Designing a helical minibinder against a PRC-barrel protein

How does a binder cover exposed hydrophobic side chains when lysines and arginines surround them? Nonpolar groups favor burial, while charged ones need water or a partner. This is the problem posed by our target, a PRC-barrel domain-containing protein from the candidate phyla of bacteria. Every structure and outcome here comes from a predictive model, and no binding has been measured.

Target sequence: MHVRLSSSLGLPVVEKNDDHVIGIISGILINPDSGKIEGFYVKAPGLMANGDLFFSALDTVKWGTRVSIQDREVLSPANDRIRLKEILEDPRTVLGQKVFYENGKKLGICRDVQFDTDKMIMTWIFPKKIFRWGMAIPAKEIKEIKKDKVIVRDPKITKKVEEESIDPVETLEKITDPKIVRPG

Starting binder, 71 residues: NEEFMRQAVEYLVQLMRDLLPDNPDLEAIIEQFREEAKDAETLDELDDLFMDIMEENGVSAQDLYDYIDAQ

Predicted starting complex, target first:
């Protein structure tokens, strides 16, 4: 299923087969080279009073009105994970970066993303200007993520990915059906 | 429409005052913005003008949006 980060922030985090809320989703970690979701940040003051905990995207059991994880022991500070050191130090966060077309036209600041909760990959970015959201940009149209900006090609599919009213089946068919998936 | 554009200009001027309170040239920066804003035909053009002026005066886009979101 495809969800926006903005609608995912504040979602309750629960253990598998448990109704007890242990924290809330507070952030996402995106690999800028692959667009994969490395994992999610969690505010869980009952477990750690200061700072956020983190769980790998691979430890997600189900994404819905709640986010279920394998168990609370998969939560630990991201800084304790040696595999994440390079990504955590990478200024290419995607979120918060300026977004430009190749010709230098400003599209705004990336203030939201959409990701596939099954594949754990970023699918869209959402530039925002002060008074409006810009056009949604498919992640496959990102040409390059630099330290200070994201450069995108002119999107051939520039439909606004809006209001979570998008039909996930239709979007998946365009992206995942080998007959309609385009290289590059 | 002109009323939405006028309201947008005044909102952006207030952001300039909020984010550049100690800049000795603040009133000149605001006057530059008001004068150049007369040529803006869309909110996008006004946004781009504002963002350029703020970056020239040391306010990054990220700091600006962090301020807006904190309101």
């Amino acid at each position: 299923m495809h969800v926006r980060l903005s609608s995912s922030l504040g979602l309750p985090v629960v253990e598998k087969n448990d109704d007890h809320v242990i924290g809330i989703i507070s952030g996402i970690l995106i690999n800028p080279d692959s667009g994969k979701i490395e994992g999610f940040y969690v505010k869980a003051p009952g477990l750690m009073a200061n700072g956020d905990l983190f769980f790998s995207a691979l430890d997600t059991v189900k994404w819905g009105t709640r986010v279920s994880i394998q168990d609370r022991e998969v939560l630990s500070p991201a800084n304790d994970r040696i595999r994440l050191k390079e990504i955590l130090e990478d200024p290419r966060t995607v979120l918060g970066q300026k977004v430009f077309y190749e010709n230098g036209k400003k599209l705004g600041i990336c203030r939201d993303v959409q990701f596939d909760t099954d594949k754990m990959i970023m699918t869209w970015i959402f530039p925002k200007k002060i008074f409006r959201w810009g056009m949604a940009i498919p992640a496959k149209e990102i040409k390059e993520i630099k330290k200070d900006k994201v450069i995108v090609r002119d999107p051939k599919i520039t439909k606004k990915v809006e209001e979570e009213s998008i039909d996930p089946v239709e979007t998946l068919e365009k992206i995942t059906d080998p007959k309609i998936v385009r290289p590059g | 429409n002109e009323e939405f554009m006028r309201q947008a200009v005044e909102y952006l001027v207030q952001l300039m005052r909020d984010l550049l309170p100690d800049n000795p040239d603040l009133e000149a920066i605001i006057e530059q913005f008001r004068e150049e804003a007369k040529d803006a035909e869309t909110l996008d053009e006004l946004d781009d003008l504002f963002m350029d002026i703020m970056e020239e005066n040391g306010v990054s886009a990220q700091d600006l949006y962090d301020y807006i979101d904190a309101q």

The target presents I130 and F131 on a loop, between K129 and R132. Nearby are K106, in another loop, and the strand residues G96, K98, I109, R111 and K128. The binder meets them with helices 1, 3 and 4. Each variant carries mutations in the binder and is compared with the parent, the best design so far.

1. If we make A8S, L12R and L43E, do we lose affinity? Yes, predicted affinity falls sharply. In the parent, all three positions rest against target F131, and L12 also reaches I130. The variant has no reliable pose, so its contacts are unknown. Putting polar and charged groups around an aromatic ring plausibly spoils its burial, though we cannot blame any one mutation.

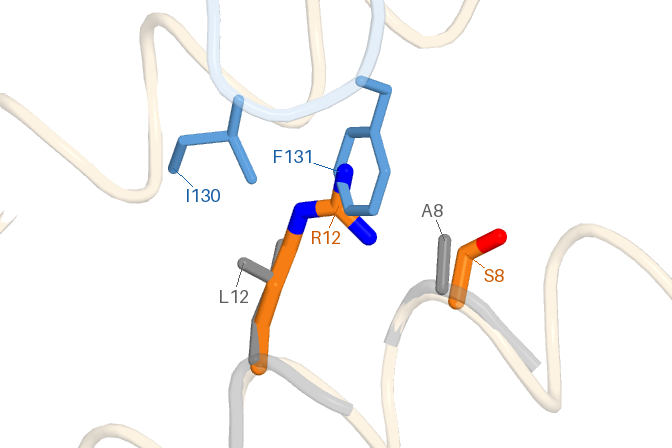
L12R and A8S, with the variant laid onto the parent's pose near I130 and F131; old side chains are gray, new ones orange and target residues blue. In every panel, a dashed line is a polar contact in that particular model; the text counts only contacts that most of the models share.

2. Is there any binding benefit from L12Y? None; it is a predicted liability. Tyrosine, on helix 1, still touches target I130 and F131, but binder D47 and M51 lose their packing on I130, and Y65 on K129. Although binder Y11 and D48 find new contacts, the larger ring seems to disturb its neighbors' fit.

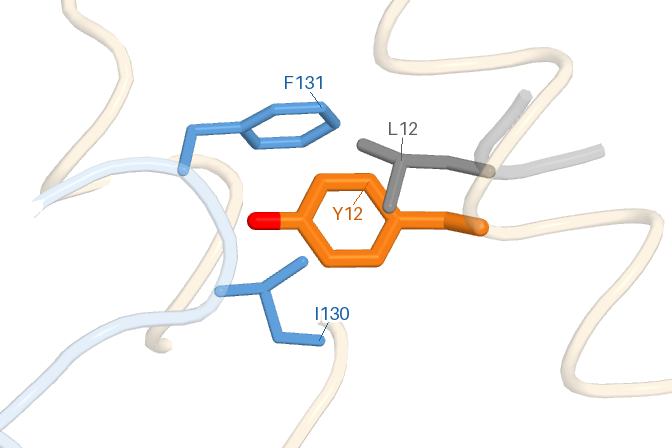
L12Y beside target I130 and F131.

3. If M51E were made, would you expect a stronger or weaker binder? Much stronger, by prediction. Methionine on helix 3 packs against target I130. Glutamate keeps that contact and takes over the salt bridge to target K106 from binder D52. It probably suits this boundary because it has both a nonpolar stem and a charged tip. This variant becomes the parent.

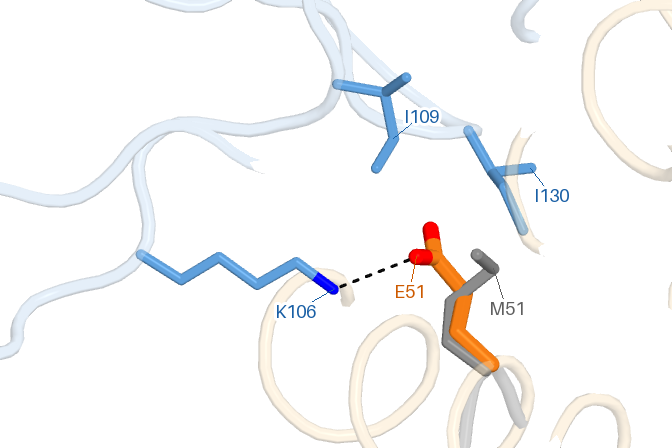
M51E with target K106, I109 and I130, the old binder laid onto the new pose.

4. Judge the variant with D47S, F50I and Q62N: does binding drop? No, modelled binding climbs. On helix 3, S47 keeps aspartate's packing and backbone hydrogen bond at target I130, while I50 only grazes the isoleucine that F50 lay against. On helix 4, N62 turns a glancing contact with target G96 into a backbone hydrogen bond. Binder D69 gains a salt bridge to K128, though D44 loses its bridge to K129 and E51 leaves I130. The credit cannot be divided, and all three mutations carry forward.

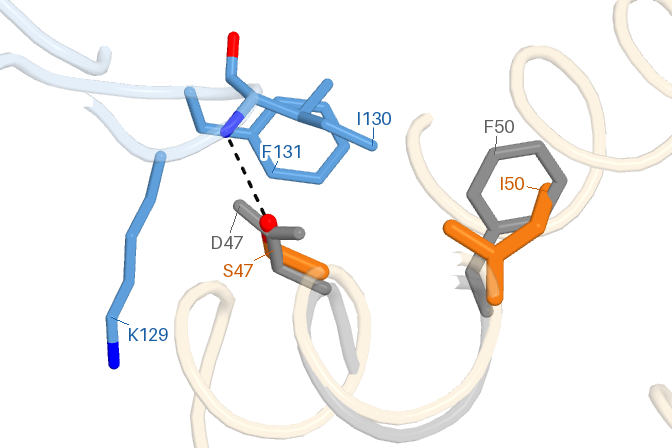
D47S and F50I with target K129, I130 and F131, the old binder laid onto the new pose.

5. Does the binder bind better with F33L? No, the prediction is about the same. Neither side chain makes lasting contact with the target from this spot on helix 2, so we keep the parent.

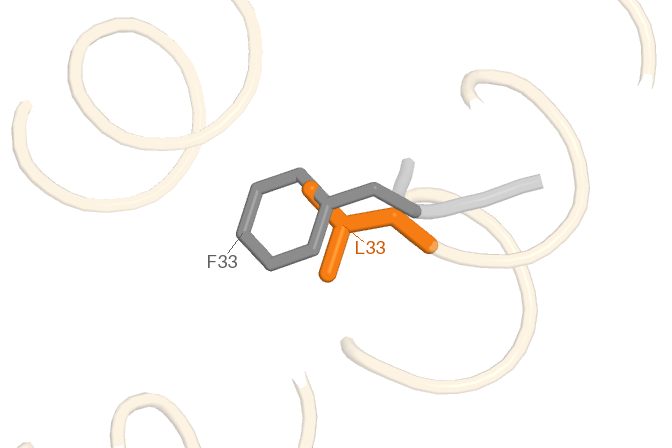
F33L, with no target residue close enough to draw.

6. Do we lose affinity by making A8I, D44E, Y65W and Q71L? Yes, computed affinity falls steeply. W65 covers the same target residues as tyrosine but loses the hydrogen bond to the I130 backbone. I8 still touches F131, yet binder Y11 comes off that ring, L12 leaves I130, and N62 loses its bond to G96. E44 bridges target K129 as well as R132, and L71 makes no stable contact. Added bulk at 8 or 65 may unseat the binder.

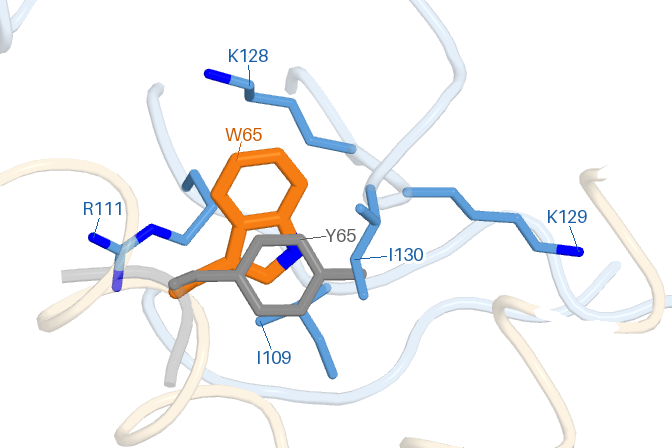
Y65W among target I109, R111, K128, K129 and I130.

7. Is any binding benefit expected from D48E? No, it is a liability. Aspartate on helix 3 forms a salt bridge with target K129, which glutamate scarcely reaches. Binder D44 picks up that lysine, but S47 loses its hydrogen bond to I130. The charge is unchanged, so the extra methylene presumably misplaces it.

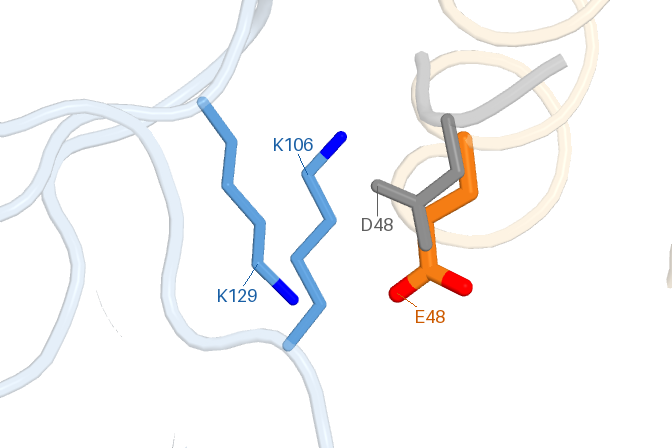
D48E near target K106 and K129.

8. With F4E, L12G, D39S and D69E, would you call the binder stronger or weaker? Stronger, according to the model. On helix 1, position 4 gives up target V169 and L172, and position 12 gives up I130 and F131. In exchange, binder Y11 reaches I130, while L46 and S47 settle against F131. Perhaps removing the leucine lets the loop nestle closer, which would fit the setback with tyrosine there. E69 retains the salt bridges to R111 and K128, and position 39 stays clear of the target. All four enter the parent, with their separate effects unknown.

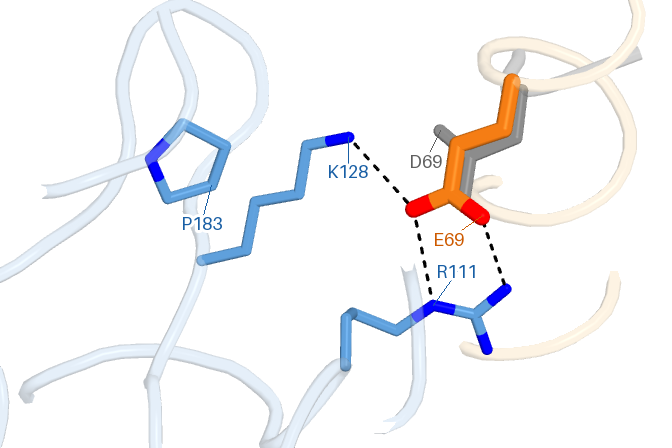
D69E with target R111, K128 and P183.

9. Consider L43I, L46F, L64Y and D66L together: does binding drop? Yes, the predicted drop is large. I43 and F46 still pack against target F131, but Y64 loses a faint contact with I130, and L66 cannot form aspartate's salt bridge to R111. Binder Y11 and S47 slip off I130, and N62 loses its bond to G96. New contacts from binder E51 and Y65 apparently do not make up for the reshaped pocket and missing charge.

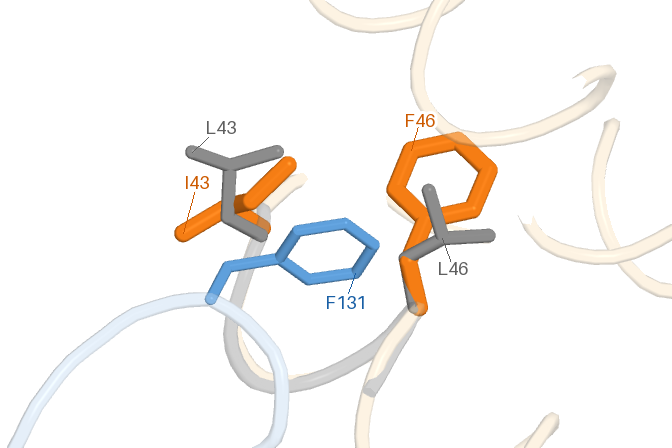
L43I and L46F around target F131.

10. Does the binder bind better with A8L, S47Q, D66Y and E69G? No, it is predicted to be far worse. The mutations enlarge small side chains beside target F131 and remove the acids that pair with R111 and K128. Either crowding or lost charge could be responsible, but without a trustworthy pose we cannot tell.

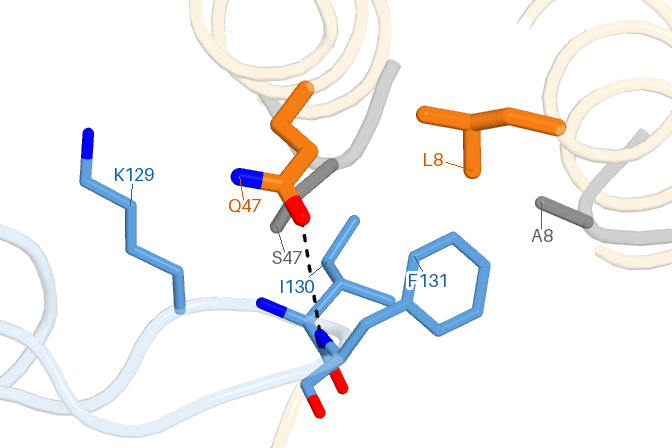
S47Q and A8L near target K129, I130 and F131.

11. If we make E51Y, D66T and E69D, do we lose affinity? Yes, modelled affinity falls a long way. Y51 packs against target I109, K129 and I130 and hydrogen-bonds to the K128 backbone, but the K106 salt bridge is gone. T66 only brushes R111, and the shorter D69 holds R111 while releasing K128. Binder Y65 gains backbone hydrogen bonds as N62 loses its bond to G96. The new contacts seem a poor trade for the charge pairs.

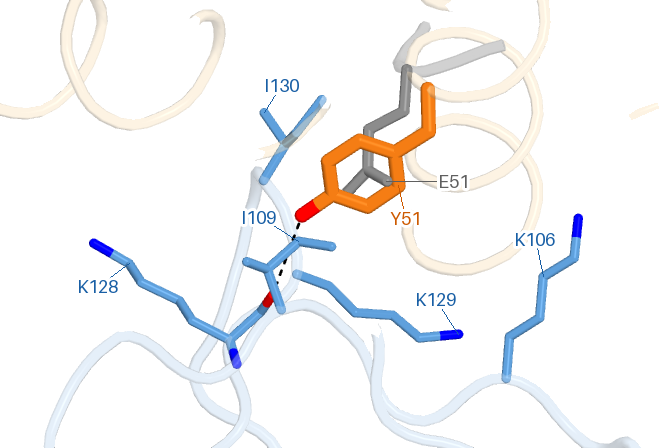
E51Y among target K106, I109, K128, K129 and I130.

12. Does F33L bring any binding benefit to the current parent? No benefit and no harm are predicted. Position 33 still has no persistent contact with the target, and phenylalanine stays.

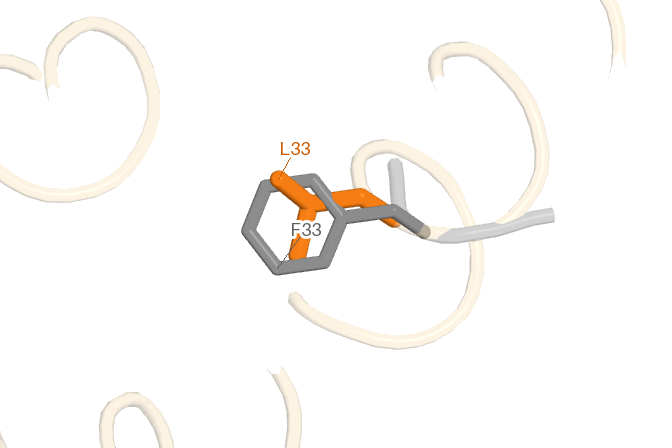
F33L in the current parent, with no target residue within drawing range.

13. If N62Y were made, would the binder be stronger or weaker? Weaker, in the prediction. Asparagine on helix 4 now hydrogen-bonds to both the target G96 backbone and R111. Tyrosine still lies against G96 but makes neither bond, suggesting that the compact amide offers more here than a broad ring does.

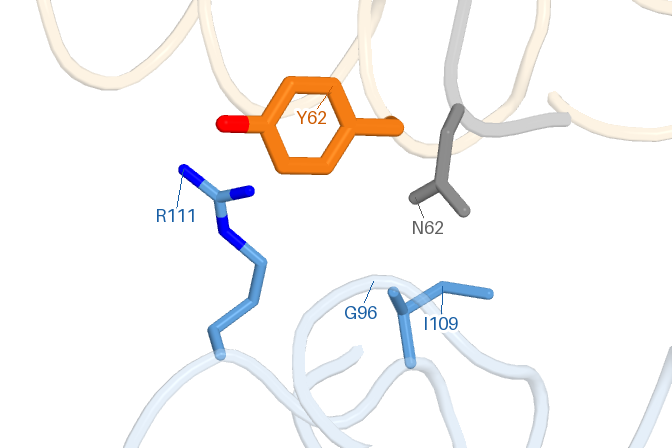
N62Y with target G96, I109 and R111.

14. Judge the I50W variant: does binding drop? Yes, computed binding drops heavily. Tryptophan touches target I130 and F131 just as isoleucine does, but binder S47 loses its hydrogen bond and packing at I130, and Y65 loses its packing there too. Binder L15 now meets I130, while D44 and S47 engage K129. The indole probably takes up room that the loop needs.

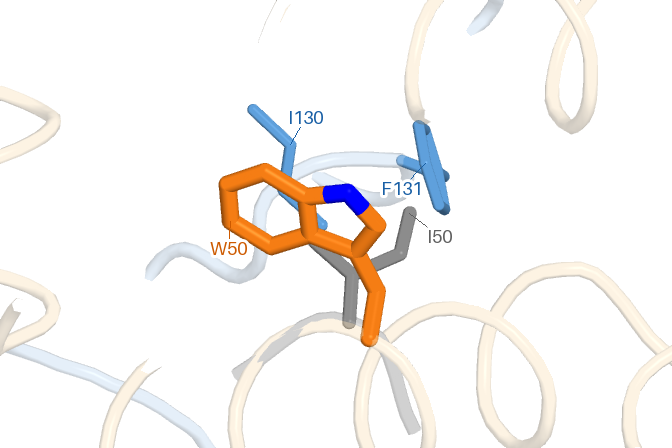
I50W against target I130 and F131, the old binder laid onto the new pose.

15. Does the binder bind better with L46R? No, it is expected to bind about the same. Leucine on helix 3 packs against target F131, whereas arginine barely meets it. That contact appears dispensable, perhaps because other side chains still surround the ring. The parent is unchanged.

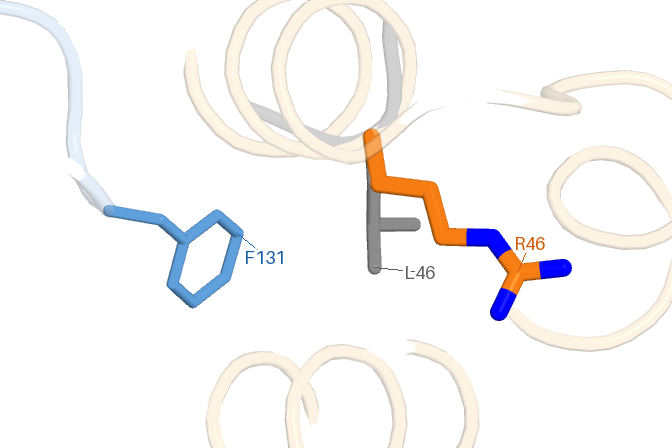
L46R beside target F131.

16. If we make N62Q, Y65D and D66E, do we lose affinity? Yes, the predicted loss is severe. D65 gains a salt bridge to target R111 and still touches I109, but gives up tyrosine's contacts with K128, K129 and I130, including the backbone hydrogen bond. Q62 loses its bonds to G96 and R111, E66 lets go of R111, and binder A61 shifts from I109 to K98. Extra negative charge apparently cannot replace the fit of helix 4.

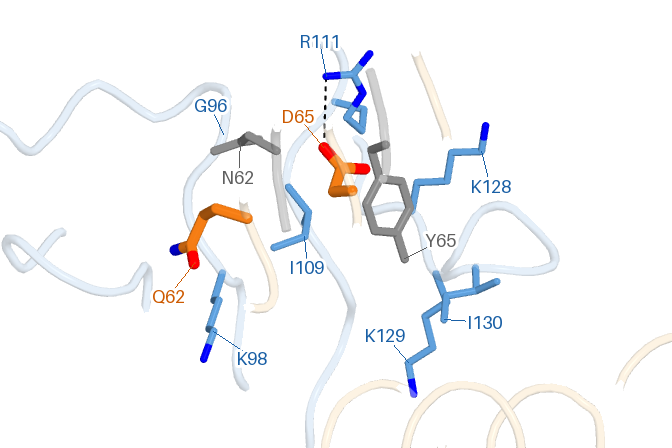
Y65D and N62Q facing target G96, K98, I109, R111 and K128 through I130.

The best design overall is variant 8, carrying F4E, L12G, D39S, D47S, F50I, M51E, Q62N and D69E. It is predicted to bind far better than the starting design, with a confidently modelled interface.

Final sequence: NEEEMRQAVEYGVQLMRDLLPDNPDLEAIIEQFREEAKSAETLDELSDLIEDIMEENGVSANDLYDYIEAQ

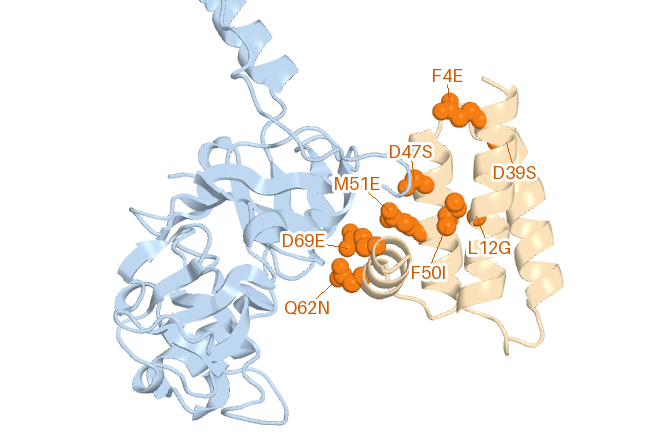
The final complex, with the target in pale blue, the binder in pale orange and side chains that differ from the start as orange spheres.

So what does this target want? The predictions favor a roomy, largely nonpolar pocket for target I130 and F131, lined by binder A8, Y11, L43, I50 and I68, with S47 bonding to the loop's backbone. Position 46 tolerates arginine. On helix 4, they favor the aromatic Y65 spanning target I109, R111 and the loop, and the short amide of N62 bonding to G96 and R111.

Around the rim, they favor acids of suitable reach, pairing binder D44 with target R132, D48 with K129, E51 with K106, E55 with K98, D66 with R111, and E69 with R111 and K128. Single mutations give the clearest support to E51, D48 and N62, and argue against tyrosine at 12 or 62 and tryptophan at 50. Less certainly, since the mutations come in groups, the predictions discourage enlarging A8, replacing Y65 or stripping the acids from helix 4.